The target is glutathione S-transferase from Mycosphaerellaceae.

Target sequence: MPDLILHEYSWSGNCYKIRLTASLLGIKLKDRLEYDVLKGETRTPEYLSKVNANGRIPVLQIGEDTFLPESGAACHYLADGTNLLPTDRLQRAQVLQWMFFEQYSFEPYAGTLRFWLAKRDLESLSQEQKESIPEKRKQGDAALAIMNEHLSTRMFFVAEKLTVADVALYAYTHVAPEGGFDLSIFPHVQAWCERIARQPGYVAVN

Starting binder sequence: VSYEDLSPREKRKADRALAKRALADFDAAYRAGVFAPEEVKPYNLESFVDFFRARQGDPTPEQLQILEDVFLDDLFQ

A model of the two together, with the target as the first chain:
């Protein structure tokens, strides 16, 4: 395994996806480089040209000169050939399906509300942002309801075993209460979160 | 329908759309080197607001809050 360096803003749930994946696999990160994203540290000419032209974290650095942006891609890279990614063609696609669901259908609501309510605060939000909270809550609840129904007959999202699909979904699900979500109305999601937290190699978001 | 005819809620949505377009323009200008990057070291809120002011005029206090929100949301993503 080449040396792995995580370029991150450690508070971000997307960065946590990579730390959790690595820890579940017993993969050592050689270093974790912290960026203050709210001060524009991922938008410097050096960062944009060398690390990520999209100006975002996380980025997994693989050896000296390879930089892999996108948390889902980094998790997939780490999990390939391991028990966190199935070998069956359909099950591999289902892992991607749930990772895209997380990124498109859940994180824009759960991640945004966490940032607004836990990192910033209600008093710092514009009136426009405050007015959008109910709809974002509704959309996040809709995603949680789909997850809860799926988990009503399953222990994990794909192949009845822990995969990076679970890691990707767990990252923002378990901290969703910081954004005002109530997980108690989604009992299968809540039980699944407890199940993930008990896995060997689990590491906390902090 | 002119901006003045919009409800307060519709005005806020229009102001957000304008702020998002302005941020995209700011980002493109920054990457293209229209600003001298060595002269303006940080990609920051002050620079973005100055960019907006030069093209759109002084923002109202409410518009300024929207500019800040749009900027911070983009940086955090």
């Amino acid at each position: 395994m080449p040396d792995l360096i995580l370029h991150e803003y450690s508070w971000s749930g997307n960065c946590y996806k990579i730390r959790l994946t690595a820890s579940l696999l017993g993969i050592k990160l050689k270093d974790r480089l912290e960026y203050d994203v709210l001060k524009g540290e991922t938008r410097t000419p050096e960062y944009l040209s060398k690390v990520n032209a999209n100006g975002r974290i996380p980025v997994l650095q693989i050896g000296e000169d390879t930089f892999l942006p996108e948390s889902g891609a980094a998790c997939h890279y780490l999990a390939d050939g391991t028990n966190l990614l199935p070998t069956d063609r359909l099950q591999r696609a289902q892992v991607l399906q749930w990772m895209f669901f997380e990124q498109y259908s859940f994180e824009p609501y759960a991640g945004t509300l966490r940032f607004w309510l836990a990192k910033r605060d209600l008093e710092s939000l514009s009136q426009e942002q405050k007015e959008s909270i109910p709809e974002k809550r509704k959309q996040g609840d809709a995603a949680l309801a789909i997850m809860n129904e799926h988990l009503s007959t399953r222990m994990f999202f794909v192949a009845e075993k822990l995969t990076v699909a679970d890691v990707a979904l767990y990252a923002y699900t378990h901290v969703a209460p910081e954004g005002g979500f109530d997980l108690s109305i989604f009992p299968h999601v809540q039980a699944w979160c407890e199940r993930i937290a008990r896995q060997p190699g689990y590491v906390a978001v902090n | 329908v002119s901006y003045e005819d919009l409800s307060p809620r519709e005005k806020r949505k229009a102001d957000r759309a304008l702020a998002k377009r302005a941020l995209a323009d700011f980002d493109a200008a920054y990457r293209a080197g229209v600003f001298a990057p060595e002269e303006v070291k940080p990609y920051n809120l002050e620079s973005f607001v100055d960019f907006f002011r030069a093209r759109q005029g002084d923002p109202t206090p409410e518009q300024l809050q929207i500019l800040e929100d749009v900027f911070l949301d983009d940086l955090f993503q």

All structures and outcomes described here are computed predictions, plausible but not confirmed by measurement.

## Step 1: L72W

The swap L72W, in the binder's third helix, scores below the starting design, which remains the reference, the design to beat. The leucine only grazes target L38, F115 and R120. With tryptophan, the binder cannot be placed reliably on the target, so there are no new contacts to inspect. The large indole ring may need more room than this site offers.

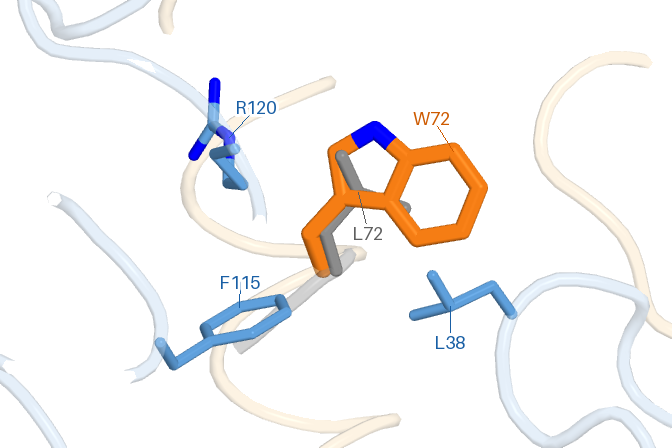
Binder swap L72W, with the old side chain in gray, the new one in orange and target L38, F115 and R120 in blue. The close-ups each come from a single predicted structure, whose polar contacts are dashed; the text goes by what most predictions agree on, which may be fewer bonds.

## Step 2: Q65Y and L75N

With Q65Y and L75N together in helix 3, predicted affinity is far lower, and both are discarded. In the reference, binder Q65 hydrogen bonds to the backbone of target S124 and rests against S126, while binder L75 lies against target L38 and R43. The variant's binding mode is uncertain. Polar asparagine may be a poor substitute for leucine's hydrophobic surface, or tyrosine may be too bulky, but the pair does not separate these effects.

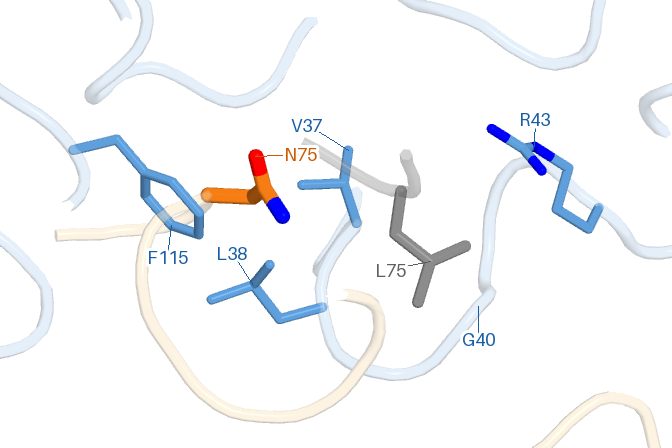
L75N, overlaid on the reference pose, with target V37, L38, G40, R43 and F115.

## Step 3: I66L

I66L, also in helix 3, is predicted to diminish binding and is not kept. Isoleucine brushes target S126, and leucine brushes both S126 and E128. The losses appear elsewhere: binder R12 no longer packs against target Q127, binder D69 loses its hydrogen bond to the target S126 backbone, and binder D73 stops packing against target W116. Moving a side chain's branch point seems enough to shift the surrounding interface.

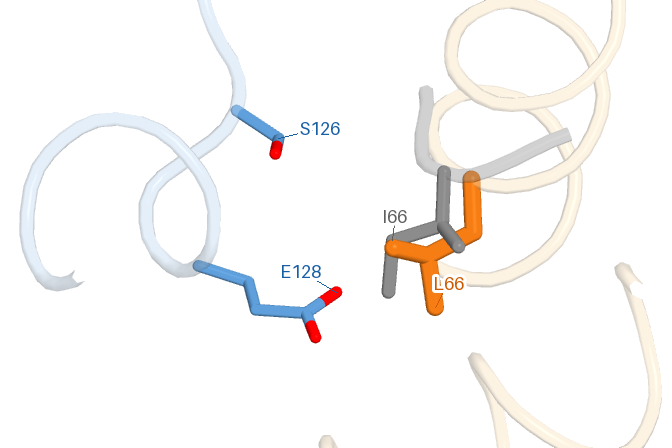
I66L beside target S126 and E128.

## Step 4: D69G

D69G, in helix 3, is predicted to boost binding, and this variant becomes the reference. The aspartate forms a salt bridge with target R120, hydrogen bonds to the backbone and side chain of S126, and packs against S126 and Q129. Glycine keeps only faint contact with target R120 and Q129.

In exchange, binder R9 gains a salt bridge to target E131. Binder Q65 also moves its hydrogen bond from the backbone of target S124 to that of L125, and packs against that residue. Removing the side chain may let the binder settle more favorably, which suggests that a residue with many contacts is not necessarily a helpful one.

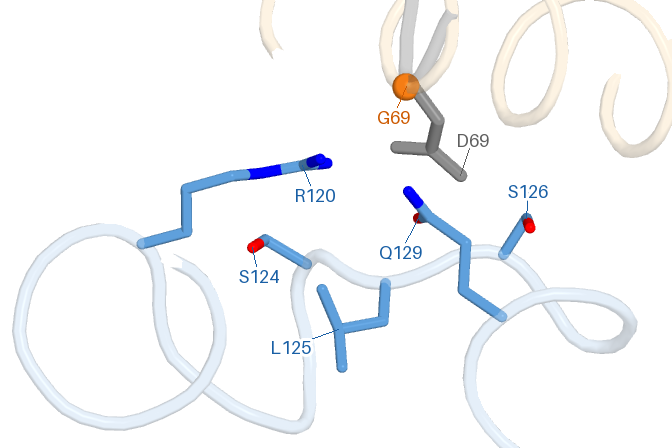
D69G with target R120, S124, L125, S126 and Q129.

## Step 5: D25A

The helix 1 swap D25A scores above the reference and is carried forward with D69G. Neither residue has a lasting contact with the target, so the interface does not explain the gain. Alanine favors helices more than aspartate does and may steady the binder's fold.

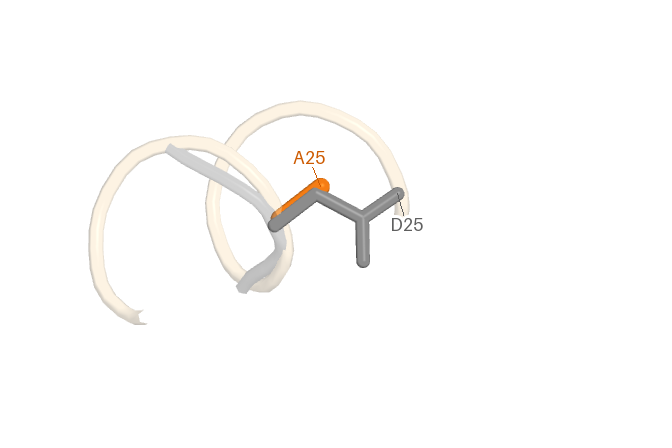
D25A, with no target residue near enough to be drawn.

## Step 6: L72A and D74E

Pairing L72A with D74E in helix 3 is predicted to be strongly deleterious, so the reference stands. Binder L72 now packs against target R120, and alanine meets both R120 and F115. Binder D74 forms salt bridges with target R43 and R56; glutamate keeps the bridge and a backbone hydrogen bond to R43 but loses R56.

Elsewhere, salt bridges appear from binder D27 to target R43 and from binder D73 to target R120, while binder R31 comes near the like charge of target R43. The longer acid may fit poorly between two arginines, although the loss of leucine's bulk could also be responsible.

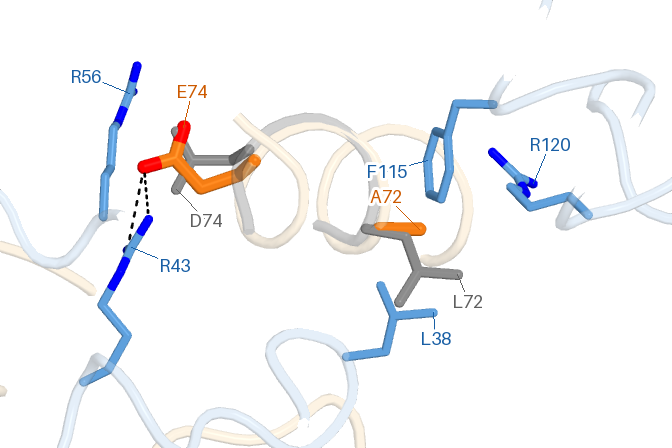
L72A and D74E among target L38, R43, R56, F115 and R120.

## Step 7: R31H and F76L

R31H in helix 1 and F76L in helix 3 together score far below the reference, and neither is retained. Histidine preserves the arginine's packing against target L48 but not its hydrogen bond to the A53 backbone. Leucine preserves the phenylalanine's contacts with target Y9 and F115 but not W11. Binder Y30 also loses its hydrogen bond to the target R43 backbone, while binder D73 gains a salt bridge to target R120. Weaker anchoring of helix 1 is one possible cause, but this step isolates neither swap.

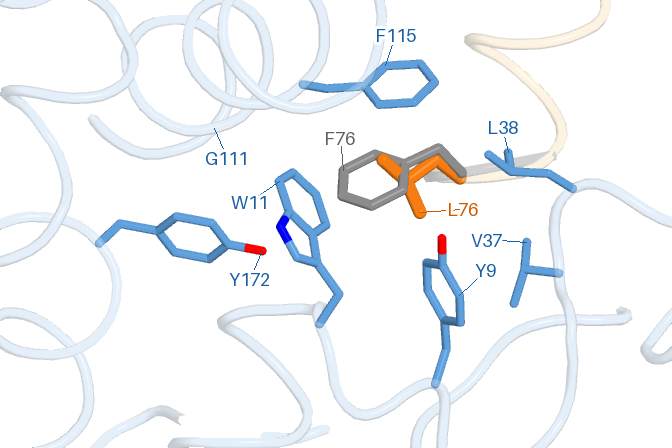
F76L with nearby target residues, including Y9, W11, L38 and F115.

## Step 8: A14V and P37K

Predicted affinity is higher with A14V in helix 1 and P37K in a loop, and both join the reference. Neither position engages the target steadily, before or after. Elsewhere, binder D27 gains a salt bridge to target R43 and binder Y30 packs against the same arginine. On the other side of the balance, binder R31 brings its positive charge near target R43, and binder R9 loses its bridge to target E131. The benefit is presumably indirect and cannot be assigned to either swap alone.

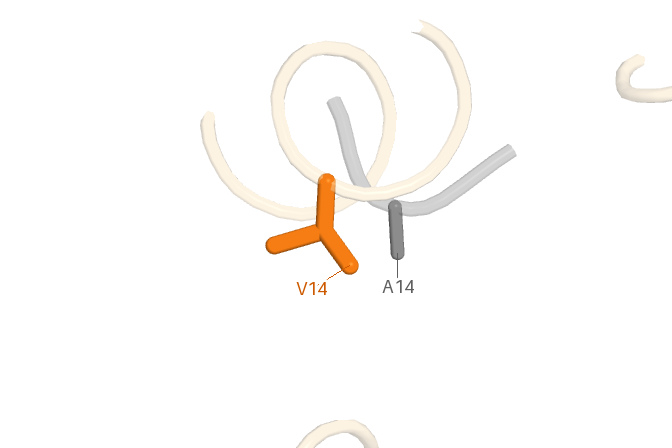
A14V, with no target residue within drawing distance.

## Step 9: L45F

L45F, in helix 2, is predicted to be neutral, leaving the reference unchanged. Neither leucine nor phenylalanine makes a persistent contact with the target, and the binder appears to accommodate either hydrophobic side chain here.

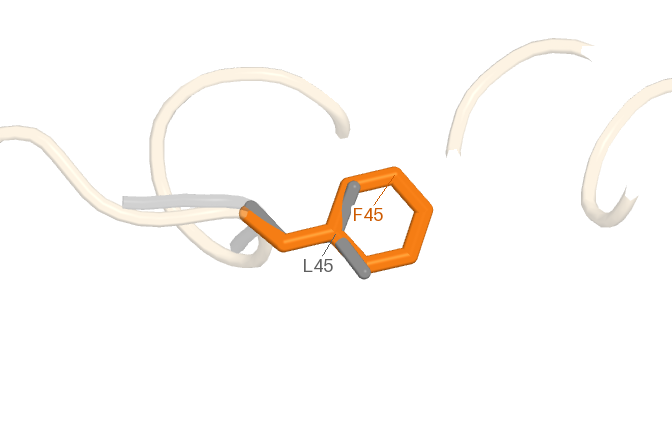
L45F, with no target residue close enough to show.

## Step 10: Q65E

Q65E, in helix 3, scores about level with the reference and is not adopted. Glutamate has nearly the shape of glutamine and rests against target S126 in the same way. The salt bridge from binder D27 to target R43 disappears at no evident cost, which suggests that it contributes little.

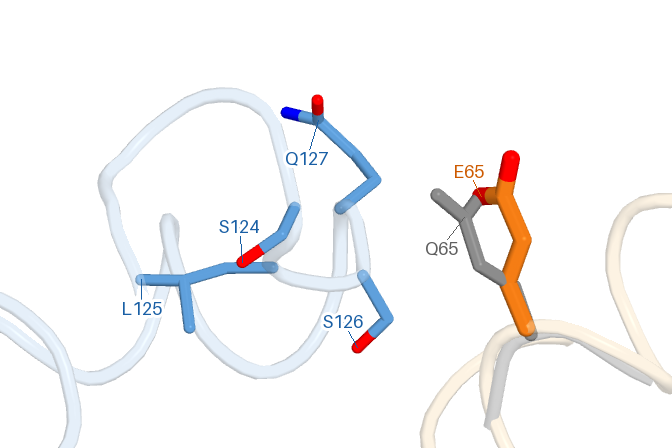
Q65E beside target S124, L125, S126 and Q127.

## Step 11: F76V

With F76V in helix 3, predicted affinity is essentially unchanged, and phenylalanine stays. Its ring sits against the target aromatics Y9, W11 and F115. Valine instead meets target L38 and F115, while binder L72 gains packing against target F115. This hydrophobic patch seems to accept more than one arrangement, so the lost contact with target W11 is unlikely to explain step 7 by itself.

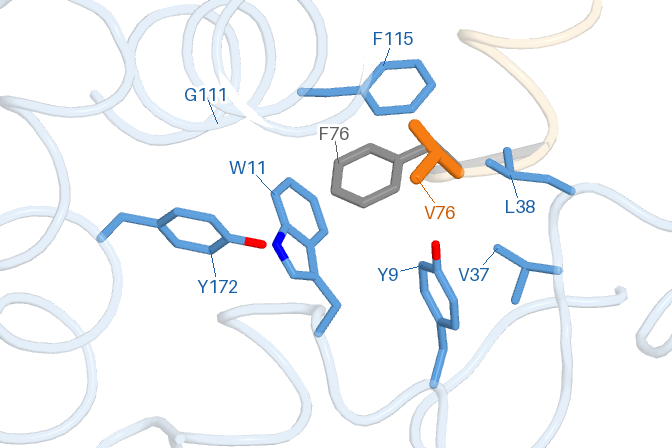
F76V with surrounding target residues, including Y9, W11, L38 and F115.

## Step 12: F35A

The helix 1 swap F35A has little predicted effect on binding and is left behind. Phenylalanine only skims target L48 and A53, and alanine has no steady target partner. Target R43 loses its salt bridge with binder D27 and its packing with binder Y30, but is also relieved of the nearby positive charge of binder R31. These changes may be minor, or they may offset one another.

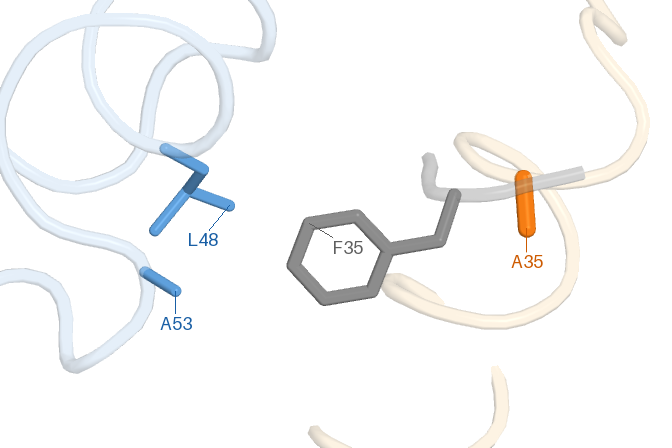
F35A near target L48 and A53.

## Step 13: Y43D

Y43D, in a binder loop, is predicted to diminish binding sharply and is rejected. Binder Y43 both hydrogen bonds to target R43 and packs against it. An acid might seem a natural partner for arginine, yet the variant yields no dependable bound structure. The likely inference is that tyrosine's reach and flat ring matter more here than an opposite charge.

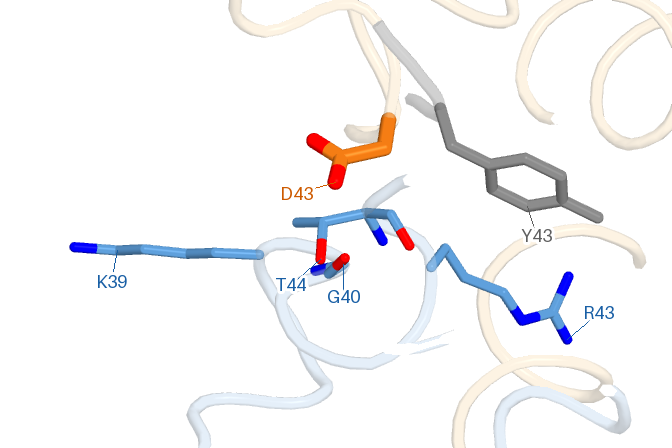
Binder Y43D with target K39, G40, R43 and T44.

## Step 14: Y43E and I66K

The loop swap Y43E, combined with I66K in helix 3, scores far below the reference, and both are dropped. They replace the tyrosine that holds target R43 and an isoleucine that now lies against target E128. Each offers a complementary charge, but the variant's placement is too uncertain to show any salt bridge. The result agrees with step 13 in suggesting that an acid cannot replace this tyrosine, though I66K may share the blame.

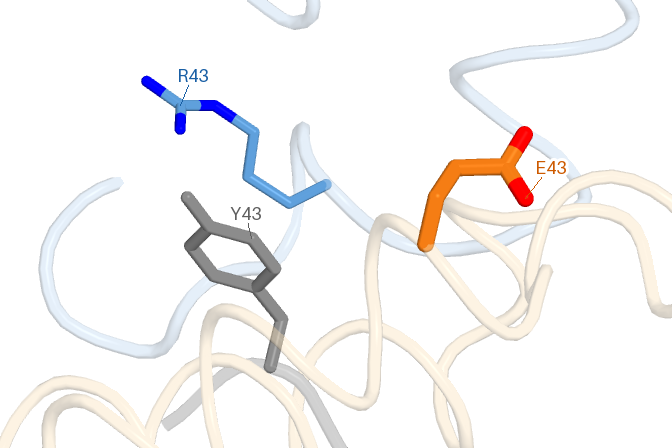
Binder Y43E, superimposed on the reference pose, next to target R43.

## Step 15: V1M

V1M, at the binder's amino terminus, is predicted to be neutral, and the reference keeps valine. Neither side chain stays in contact with the target, consistent with a chain end that has little role in recognition.

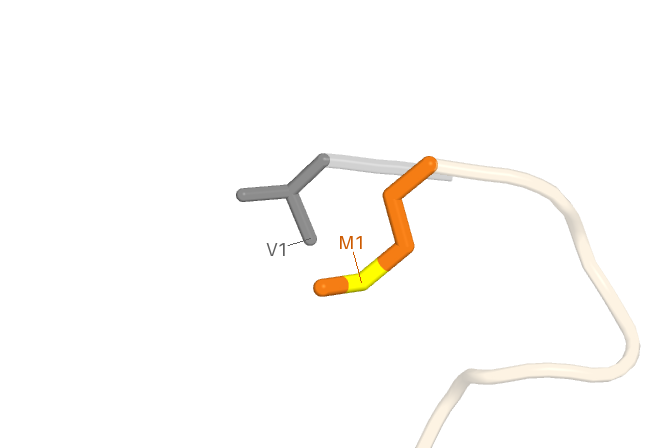
V1M, with no target residue near enough to appear.

## Step 16: D27Y

Predicted affinity is much lower with D27Y in helix 1, so aspartate is retained. Binder D27 forms a salt bridge with target R43, whereas the tyrosine variant has no well-defined position on the target. Because that bridge disappears harmlessly in steps 10 and 12, its loss alone is a poor explanation. More probably, the large ring crowds the residues gathered around target R43.

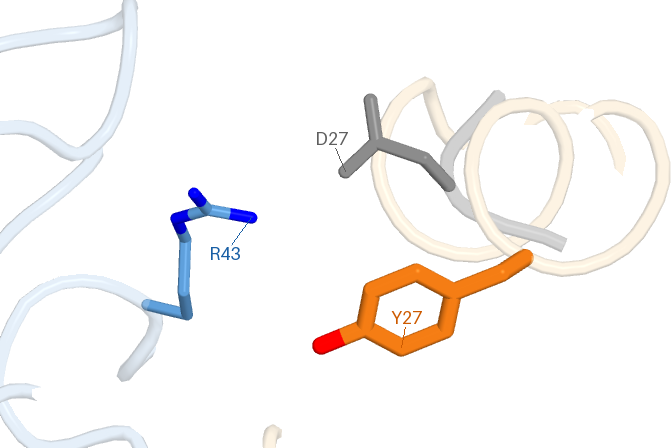
D27Y, laid over the reference pose, beside target R43.

## Step 17: Y30F

Y30F, in helix 1, scores about the same as the reference and is not carried forward. Removing the hydroxyl eliminates a hydrogen bond to the target R43 backbone, but the ring still lies against target R43 and L48. The ring therefore appears to supply whatever this position contributes.

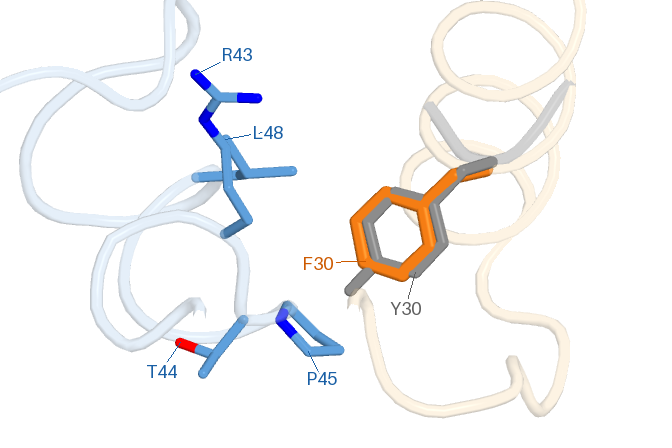
Y30F with target R43, T44, P45 and L48.

## Step 18: R12K

R12K, in helix 1, is predicted to be deleterious, and the reference holds. Arginine packs against target Q127 and E128 and forms a salt bridge with E131. Lysine keeps the bridge and the E128 contact but loses Q127, and binder R9 stops packing against target E131. Since the charge is conserved, arginine's greater length and broad guanidinium group probably make the difference.

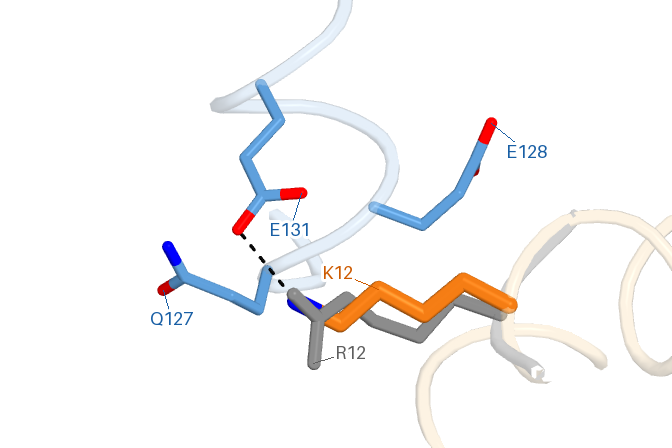
R12K facing target Q127, E128 and E131.

## What the target wants from a binder

The best design is the reference established in step 8. It carries A14V, D25A, P37K and D69G, scores far above the starting design, and has a confidently predicted interface.

Final binder sequence: VSYEDLSPREKRKVDRALAKRALAAFDAAYRAGVFAKEEVKPYNLESFVDFFRARQGDPTPEQLQILEGVFLDDLFQ

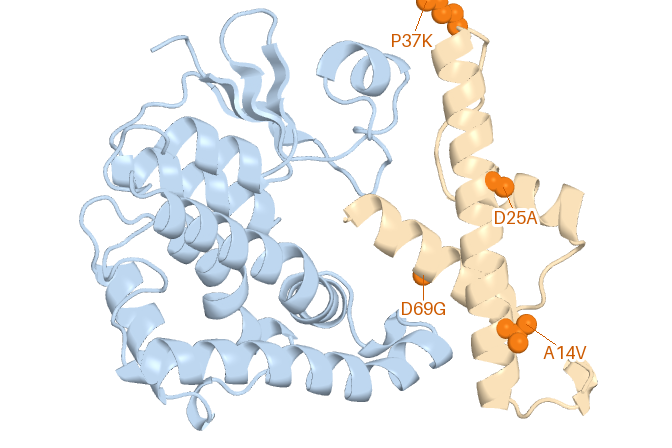
The whole final complex, with the target in pale blue, the binder in pale orange and the side chains that differ from the start as orange spheres.

The predictions favor a binder that surrounds target R43 with both rings and acids. On the binder, this means tyrosine at 43, an aromatic ring at 30 with or without its hydroxyl, and aspartate rather than tyrosine at 27. Binder D74 bridges target R43 and R56, binder L75 covers target L38 and R43, and binder R31 reaches the backbone of target A53 and N54. These three binder residues are prudent to keep, although each is changed only as part of a pair.

At the target's Q127, E128 and E131, the predictions favor arginine over lysine at binder position 12. Binder R16 adds a salt bridge to target E128, and binder D73 hydrogen bonds to target W116 and Q129, though neither is varied. Along binder helix 3, isoleucine is preferred to leucine at 66, glycine to aspartate at 69, and leucine to tryptophan at 72. The hydrophobic patch around target F115 accepts phenylalanine or valine at binder position 76, and position 65 accepts glutamine or glutamate. Away from the interface, the predictions favor binder A25 and the combination of V14 and K37.

The swaps to avoid, on this modelled evidence, are large aromatics at binder positions 27 and 72, an acid in place of binder Y43, and the seemingly conservative R12K and I66L, which preserve chemistry but alter shape.